# Side-chain replacements in an antibody against cyanovirin

The target is a cyanovirin from Pseudomonadota, possibly a single domain of the protein. Its site consists mostly of strands, with exposed aromatic side chains among polar and charged ones. The binder is an antibody Fv.

Target sequence: MSRFIPAGSYQKTASHINSNLYGKARRRDQSWIASGFNISSLSGGLVNYDGALQSENDSLPVTGFIPNGSYQQTTENIAVALTAYCQKRDGSWQWASLDITSYKQGDGDIANIDGELKIQK

Starting design: VH: QVQLQQWGAGLLKPSETLSLTCAVYGGGLINHLLSWIRQPPGKGLEWIGEITETGRSNYNPSLKSRVTMSVDTSKNQFSLKVSSVTAADTAVYFCARFNFKDLSEEVWGKGTTVTVSS VL: QSVLTQPPSASGTPGQRVSISCSGSSSNIGRRWVWWYQQLPGTAPKLLIFFNEFEPSGVPDRFSGSKSGTSASLAISGLRSEDEADYYCAAQDSRLKAPVFGTGTKVTVL

Co-folded model of the target and the binder:
């Protein structure tokens, strides 16, 4: 199981499961730019290199789905999105998303409910 | 750079089947959501449907009885069919490719004008 | 009625700020992310804003998106003649179980 892909019953009826981190990252010239990183396979942390988020070998433990790293000091409005192509009850599919920025182990099952991703407590 | 090229018959009679194809150059179909959107003359955008490389799909509820999409991974192509066309199906038809792994990446074809005679 | 409603037109002079509203409901904008598209005359739409407020690479930072409640807004600061285009919002809708485009807004630069 990837560190930044939450477990849940949704995985049984979903495909193309991804987690992405987004934020407004500060560049060296003090301007701010939208930046993102697909964290689905990330095993370490992130760094902000002149407005571009990049992976780094950071082994510090985390309890949620926001990677560790110095980028947090220079990146605003950090959000993490879980996305998947989810099967509906009628056998068709739809693209679904869930904000997991504040989600932690123990917050309930993430389920696919008729093509929508929901946290069930 | 990824480019989408699309083609198909542009002039149809009522009751015929519209058939369009979109080919992807400079990229693939895996990890992408492949869609068709149309725009009647002087009007807004209408989403038609979408399909994955494995054939998983979703269609606009107002059209789904007449619409099928297909994918041909060996040719790096995907297609749209709309059966039983009427003048209301006259539009510019666009294909698009959305990246499941990068929400900022979306590429559109240039459009194909389809006219259904009255 | 339209699921996502936009004003049919908006205008400004070069250098001004123009805002475009997108009115939805709790079945779409209220619970889902908003996308914005720019369609220059005679061309295909281009993604301008994703995830409510983020610009893809190559989109000028004078385009900004926001949402509040069941409505979203696209703002164009420092309006330029090349911004004259049609603009569409889009969101997933939970009743239709599908993405929906807004009605569109033609921006004119005076």
């Amino acid at each position: 199981m990837s560190r930044f892909i939450p477990a849940g019953s949704y995985q049984k009826t979903a495909s193309h499961i991804n987690s992405n981190l987004y934020g407004k990252a500060r560049r060296r010239d003090q301007s701010w730019i939208a930046s993102g990183f697909n964290i689905s396979s990330l095993s370490g942390g992130l760094v902000n290199y002149d407005g571009a988020l990049q992976s780094e070998n950071d082994s510090l433990p985390v309890t949620g789905f926001i990677p560790n790293g110095s980028y947090q000091q220079t990146t605003e409005n950090i959000a993490v999105a879980l996305t998947a192509y989810c099967q509906k009850r009628d056998g068709s599919w739809q693209w679904a998303s869930l904000d997991i920025t504040s989600y932690k182990q123990g917050d309930g099952d993430i389920a696919n409910i008729d093509g929508e991703l929901k946290i069930q407590k | 750079q990824v480019q989408l090229q699309q083609w198909g018959a542009g002039l149809l009679k009522p009751s015929e089947t519209l058939s369009l194809t979109c080919a992807v150059y400079g990229g693939g179909l895996i990890n992408h959501l492949l869609s068709w959107i149309r725009q009647p003359p002087g009007k807004g955008l209408e989403w038609i449907g979408e399909i994955t490389e494995t054939g998983r799909s979703n269609y606009n509820p107002s059209l789904k009885s007449r619409v099928t999409m297909s994918v041909d991974t060996s040719k790096n192509q995907f297609s749209l069919k709309v059966s039983s066309v009427t003048a209301a199906d006259t539009a510019v038809y666009f294909c698009a490719r959305f990246n499941f792994k990068d929400l900022s990446e979306e590429v559109w074809g240039k459009g194909t004008t389809v006219t259904v005679s009255s | 009625q339209s699921v996502l409603t936009q004003p049919p037109s908006a205008s400004g002079t070069p250098g001004q700020r123009v805002s475009i509203s997108c009115s939805g409901s709790s079945s779409n904008i209220g619970r889902r992310w908003v996308w914005w598209y720019q369609q220059l005359p005679g061309t295909a739409p281009k993604l301008l804003i994703f995830f409510n407020e983020f610009e893809p690479s190559g989109v000028p930072d004078r385009f900004s998106g926001s949402k509040s409640g069941t409505s979203a807004s696209l703002a164009i600061s420092g309006l330029r003649s090349e911004d004259e285009a049609d603009y569409y919002c889009a969101a997933q809708d939970s009743r239709l179980k599908a993405p929906v485009f807004g009605t569109g807004t033609k921006v004119t630069v005076l």

All structures and outcomes here are computed predictions, unconfirmed by experiment. Binder residues are marked VH or VL, and unmarked residues belong to the target. Numbering is sequential along each chain and follows no antibody scheme.

## 1. VH Asn58→Ile and VL Glu55→Leu

VH Asn58 hydrogen-bonds to Lys88 and the Trp93 backbone, while VL Glu55 forms a salt bridge with Lys24. What happens when both become hydrophobic?

Predicted affinity decreases sharply, and the starting design stays. VH Ile58 rests against Ser92 and Trp93, and VL Leu55 only grazes Ala34. The old polar links disappear, as do those from VH Glu50 to Tyr85 and VH Lys64 to Asp90. Their combined loss probably explains the drop, though neither replacement can be blamed alone.

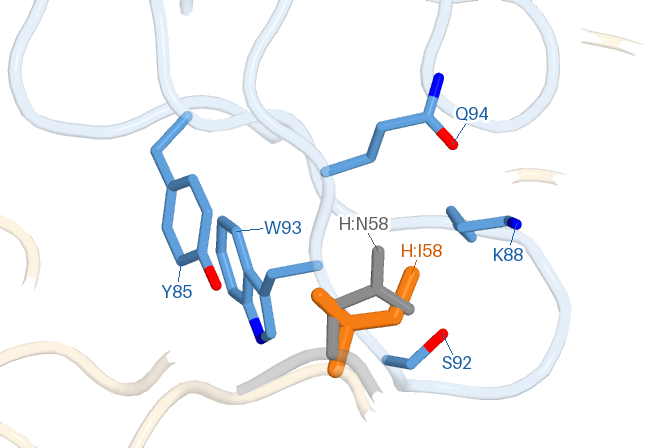
VH Asn58→Ile, with the old side chain gray, the new one orange, and target Tyr85, Lys88, Ser92, Trp93 and Gln94 blue. Dashes in these pictures mark polar contacts in a single prediction; some don't hold up in repeat predictions, and the text doesn't count them.

## 2. VH Phe98→Tyr and VL Phe54→Ser

VH Phe98 lies against Trp95, and VL Phe54 covers Tyr22, Gly23, Lys24 and Ala34. How does the design fare with a hydroxyl on the first ring and the second ring removed?

The pair is predicted to be neutral and is not kept. VH Tyr98 still meets Trp95, but VL Ser54 hardly reaches the target, and the Lys24 salt bridge opens. The contacts do not explain why this costs so little.

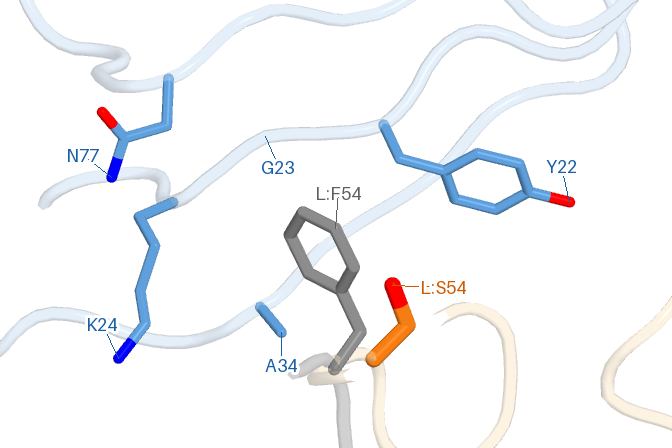
VL Phe54→Ser beside target Tyr22, Gly23, Lys24 and Ala34.

## 3. VL Phe51→Asn and VL Glu53→Asp

In CDR-L2, VL Phe51 contacts Tyr22, Ala79 and Ala81, while VL Glu53 skims Lys24 and Asn77. What do smaller, polar side chains do here?

Predicted affinity is about the same, so the start remains the best design so far. VL Asn51 only brushes Tyr22, and VL Asp53 brushes Lys24. The ring appears dispensable in this setting.

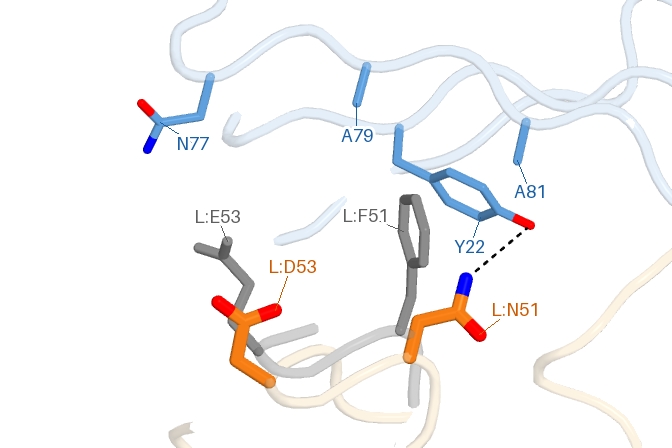
VL Phe51→Asn and VL Glu53→Asp near target Tyr22, Asn77, Ala79 and Ala81.

## 4. VL Glu53→Gln

VL Glu53 makes only glancing contact with Lys24 and Asn77. Does exchanging its carboxylate for an amide matter?

Predicted affinity increases, and this becomes the best design so far. VL Gln53 hydrogen-bonds to Asn77, and elsewhere VL Ser94 gains a bond to Glu116. Glutamine keeps the reach of glutamate but can donate hydrogen bonds as well as accept them, which may suit Asn77 better than either acid does.

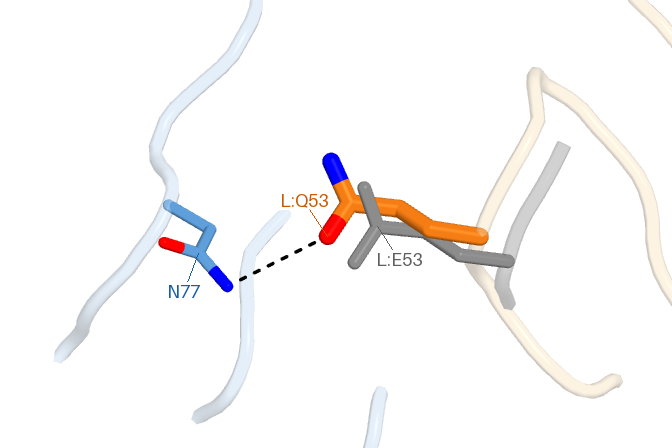
VL Glu53→Gln next to target Asn77.

## 5. VH Thr52→Ile

VH Thr52 in CDR-H2 sits against His16 and Tyr85. What follows from a larger branched side chain with no hydroxyl?

The replacement is predicted to be neutral and is set aside. VH Ile52 retains only Tyr85. Nearby hydrogen bonds rearrange, with VH Glu50 switching from Tyr85 to the Trp95 backbone, so gains and losses plausibly cancel.

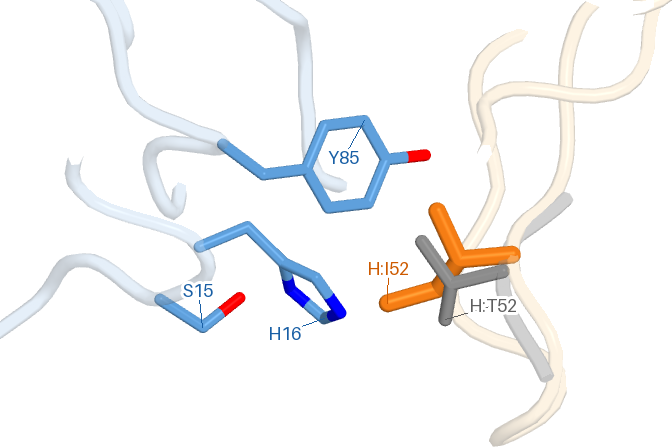
VH Thr52→Ile with target Ser15, His16 and Tyr85.

## 6. VH Leu103→Val

VH Leu103 in CDR-H3 touches Tyr22 and Trp95, and its backbone hydrogen-bonds to Tyr22. What is the effect of shortening it?

The calculation shows no clear preference, and leucine stays. VH Val103 loses the hydrogen bond but reaches both rings, which suggests that a smaller aliphatic group is enough.

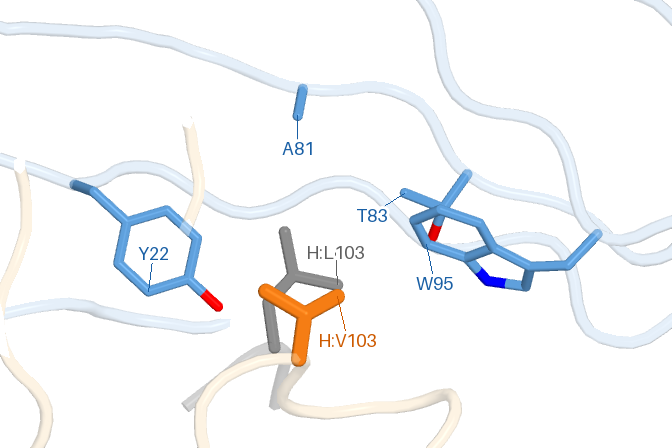
VH Leu103→Val among target Tyr22, Ala81, Thr83 and Trp95.

## 7. VH Thr52→Ile and VH Phe100→Leu

VH Thr52 and VH Phe100 both contact His16 and Tyr85, and the phenylalanine also meets Trp95. What if both become aliphatic?

This design is expected to be a stronger binder, and both replacements carry forward. VH Leu100 keeps His16, Trp95 and a backbone bond to Asn18 but leaves Tyr85, which VH Ile52 still touches. Since the isoleucine alone is neutral, the gain likely comes from the leucine or from the pairing, perhaps through an easier fit around Tyr85.

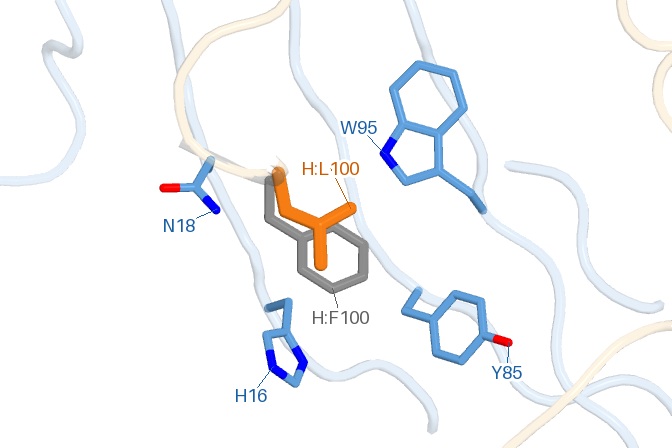
VH Phe100→Leu facing target His16, Asn18, Tyr85 and Trp95.

## 8. VH Arg56→Met and VL Phe51→Asn

VH Arg56 lies along Tyr85 and Trp93, with a backbone bond to Tyr85. VL Phe51 now spans Tyr22, Ala79, Val80, Ala81 and Asp99. What comes of removing the charge and the ring?

The pair is strongly disfavored by the calculation and is dropped. VH Met56 keeps the packing without the bond, VL Asn51 makes little contact, and VL Trp33 slips off Thr83 and Trp95. The asparagine is tolerated in design 3, which casts suspicion on losing the arginine, but the surroundings have changed since then.

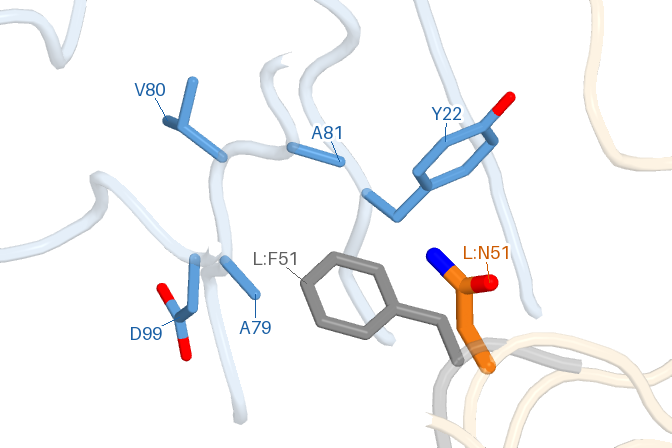
VL Phe51→Asn opposite target Tyr22, Ala79, Val80, Ala81 and Asp99.

## 9. VH Asn58→Gly and VL Phe51→Leu

VH Asn58 bonds to Lys88 and leans on Trp93, while VL Phe51 covers the patch around Tyr22 and Ala81. How does trimming both play out?

The pair is predicted to be beneficial and joins the best design so far. VH Gly58 has only faint contacts, VL Leu51 rests on Tyr22, and VL Trp33 gains Ala79 and Asp99. The contacts offer no clear explanation. Glycine may relax the backbone, or leucine may let its neighbors settle, but neither is tested alone.

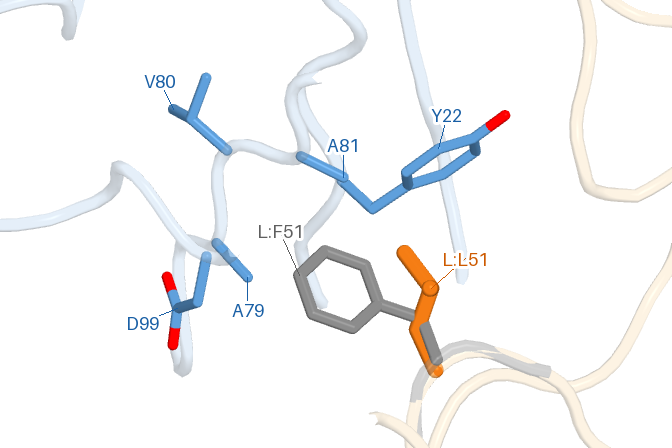
VL Phe51→Leu with target Tyr22, Ala79, Val80, Ala81 and Asp99.

## 10. VL Trp33→Asn

VL Trp33 in CDR-L1 lies across Ala79, Ala81 and Asp99. What happens with a small amide in its place?

Predicted affinity decreases, so tryptophan stays. VL Asn33 merely grazes Ser97. The small alanine side chains probably leave a shallow hydrophobic surface that a broad indole can cover and asparagine cannot.

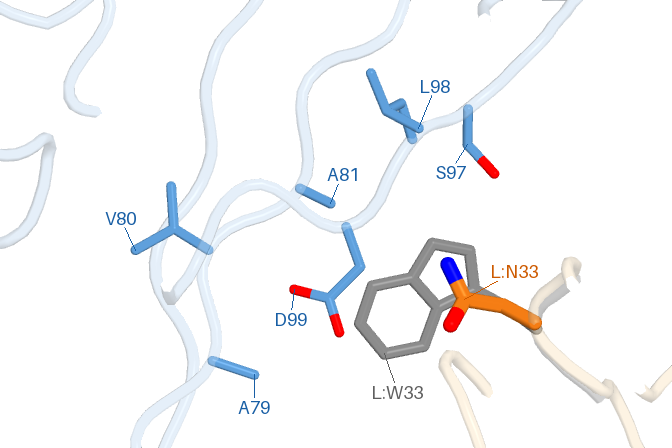
VL Trp33→Asn near target Ala79, Ala81, Ser97 and Asp99.

## 11. VH Phe98→Leu and VL Arg32→His

VH Phe98 contacts Trp95, while VL Arg32 forms a salt bridge with Glu116 and bonds to the Leu117 backbone. How do leucine and histidine compare?

Predicted affinity holds roughly steady, and neither is adopted. VH Leu98 still meets Trp95, whereas VL His32 scarcely reaches Glu116. A hydrogen bond gained between VL Ser94 and Glu116 may compensate.

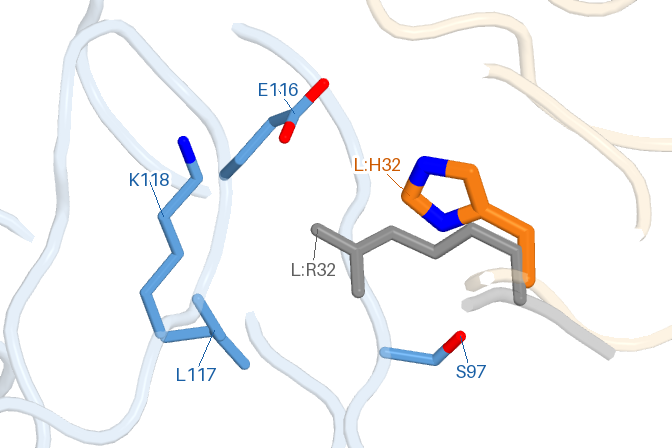
VL Arg32→His beside target Ser97, Glu116, Leu117 and Lys118.

## 12. VH Phe98→Met and VL Glu55→Leu

VH Phe98 rests on Trp95, and VL Glu55 pairs with Lys24 while touching Ala34. What results from making both nonaromatic and hydrophobic?

The design is expected to be a weaker binder and is not kept. VH Met98 preserves the Trp95 contact, but VL Leu55 loses the salt bridge, and VL Phe54 withdraws from Lys24 and Ala34. Disturbance of this whole patch is a plausible cause, since the bridge also disappears in neutral designs 2 and 3. The methionine could contribute too.

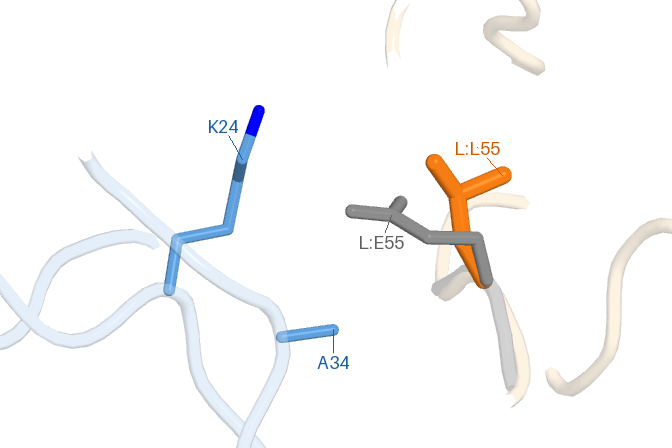
VL Glu55→Leu next to target Lys24 and Ala34.

## 13. VH Glu50→Asp and VL Phe54→Ile

VH Glu50 touches Tyr85 and bonds to the Trp95 backbone. VL Phe54 covers Tyr22, Gly23, Lys24, Ala34 and Ala79. What do a shorter acid and a branched side chain bring?

Together they are predicted to be deleterious and are discarded. VH Asp50 bonds to Tyr85 instead, and VL Ile54 retains only Tyr22. VH Phe98 also leaves Trp95, and VL Gln53 loses its bond to Asn77. These indirect losses may matter, because design 2 tolerates removal of the same ring.

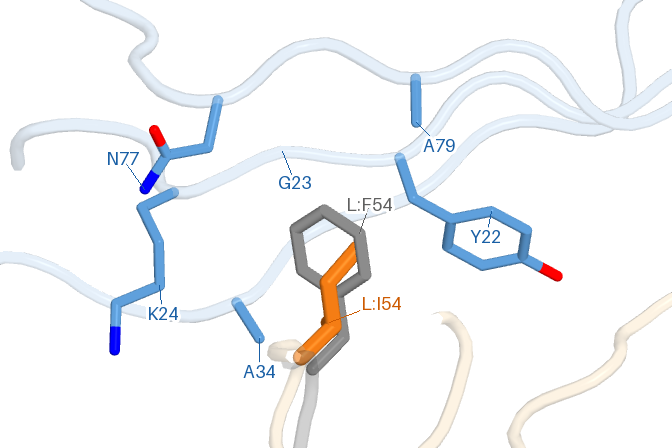
VL Phe54→Ile among target Tyr22, Gly23, Lys24, Ala34, Asn77 and Ala79.

## 14. VL Arg32→Asn and VL Phe54→Tyr

VL Arg32 engages Glu116 and Leu117, and VL Phe54 lies over the patch around Gly23. What if the first loses its charge and the second gains a hydroxyl?

The combination is predicted to be neutral, leaving the best design so far unchanged. VL Asn32 makes no lasting contact, while VL Tyr54 keeps the ring's packing and bonds to the backbones of Tyr22 and Asn77. The effects may offset each other, or both may be small.

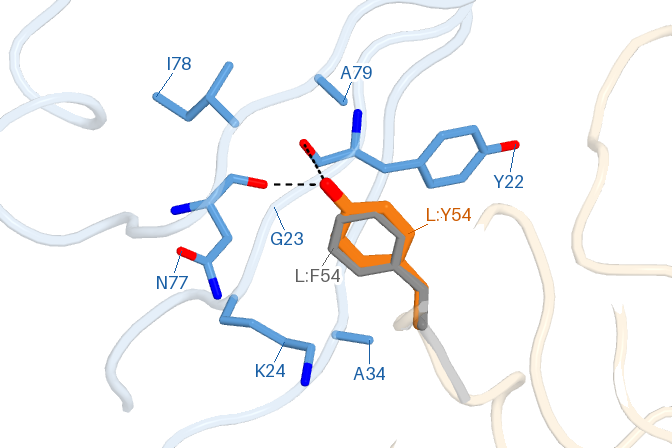
VL Phe54→Tyr with target Tyr22, Gly23, Lys24, Ala34 and Asn77.

## What this target wants from a binder

Design 9 is the best overall, with predicted affinity far above the start. It carries VH Thr52→Ile, VH Asn58→Gly, VH Phe100→Leu, VL Phe51→Leu and VL Glu53→Gln.

Final design: VH: QVQLQQWGAGLLKPSETLSLTCAVYGGGLINHLLSWIRQPPGKGLEWIGEIIETGRSGYNPSLKSRVTMSVDTSKNQFSLKVSSVTAADTAVYFCARFNLKDLSEEVWGKGTTVTVSS VL: QSVLTQPPSASGTPGQRVSISCSGSSSNIGRRWVWWYQQLPGTAPKLLIFLNQFEPSGVPDRFSGSKSGTSASLAISGLRSEDEADYYCAAQDSRLKAPVFGTGTKVTVL

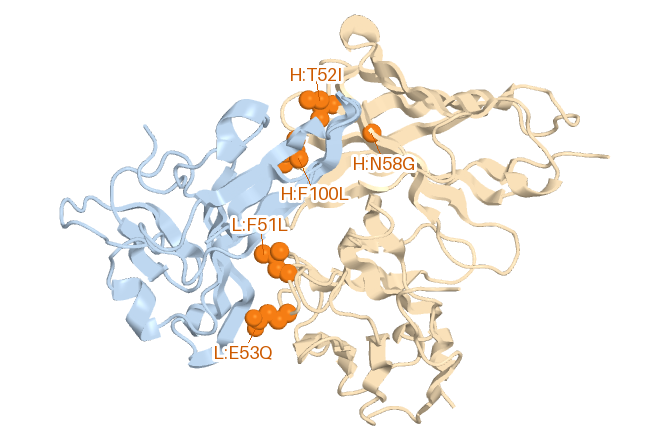
The final complex, with the target pale blue, the binder pale orange, and side chains that differ from the start as orange spheres.

The predictions favor hydrophobic cover for the target's exposed rings. VH Leu33 and VH Ile52 meet Tyr85, while VH Phe98, VH Leu100, VH Leu103 and VL Trp35 surround Trp95. VL Phe50, VL Leu51 and VL Phe54 gather at Tyr22. Bigger is not always better: the favored combinations have leucine at VH 100 and VL 51 and glycine at VH 58, although the alanine patch prefers tryptophan to asparagine at VL 33.

Around this core, the predictions favor an amide at VL 53 facing Asn77. The best design also keeps VH Glu50 reaching the Trp95 backbone, VH Arg56 along Trp93 and VL Glu55 beside Lys24. VH 98, VH 103 and VL 32 appear more tolerant of change.

The calculation argues most directly against VL Trp33→Asn. On the evidence of paired replacements only, it also disfavors leucine at VL 55 with either VH Ile58 or VH Met98, VH Met56 with VL Asn51, and VH Asp50 with VL Ile54.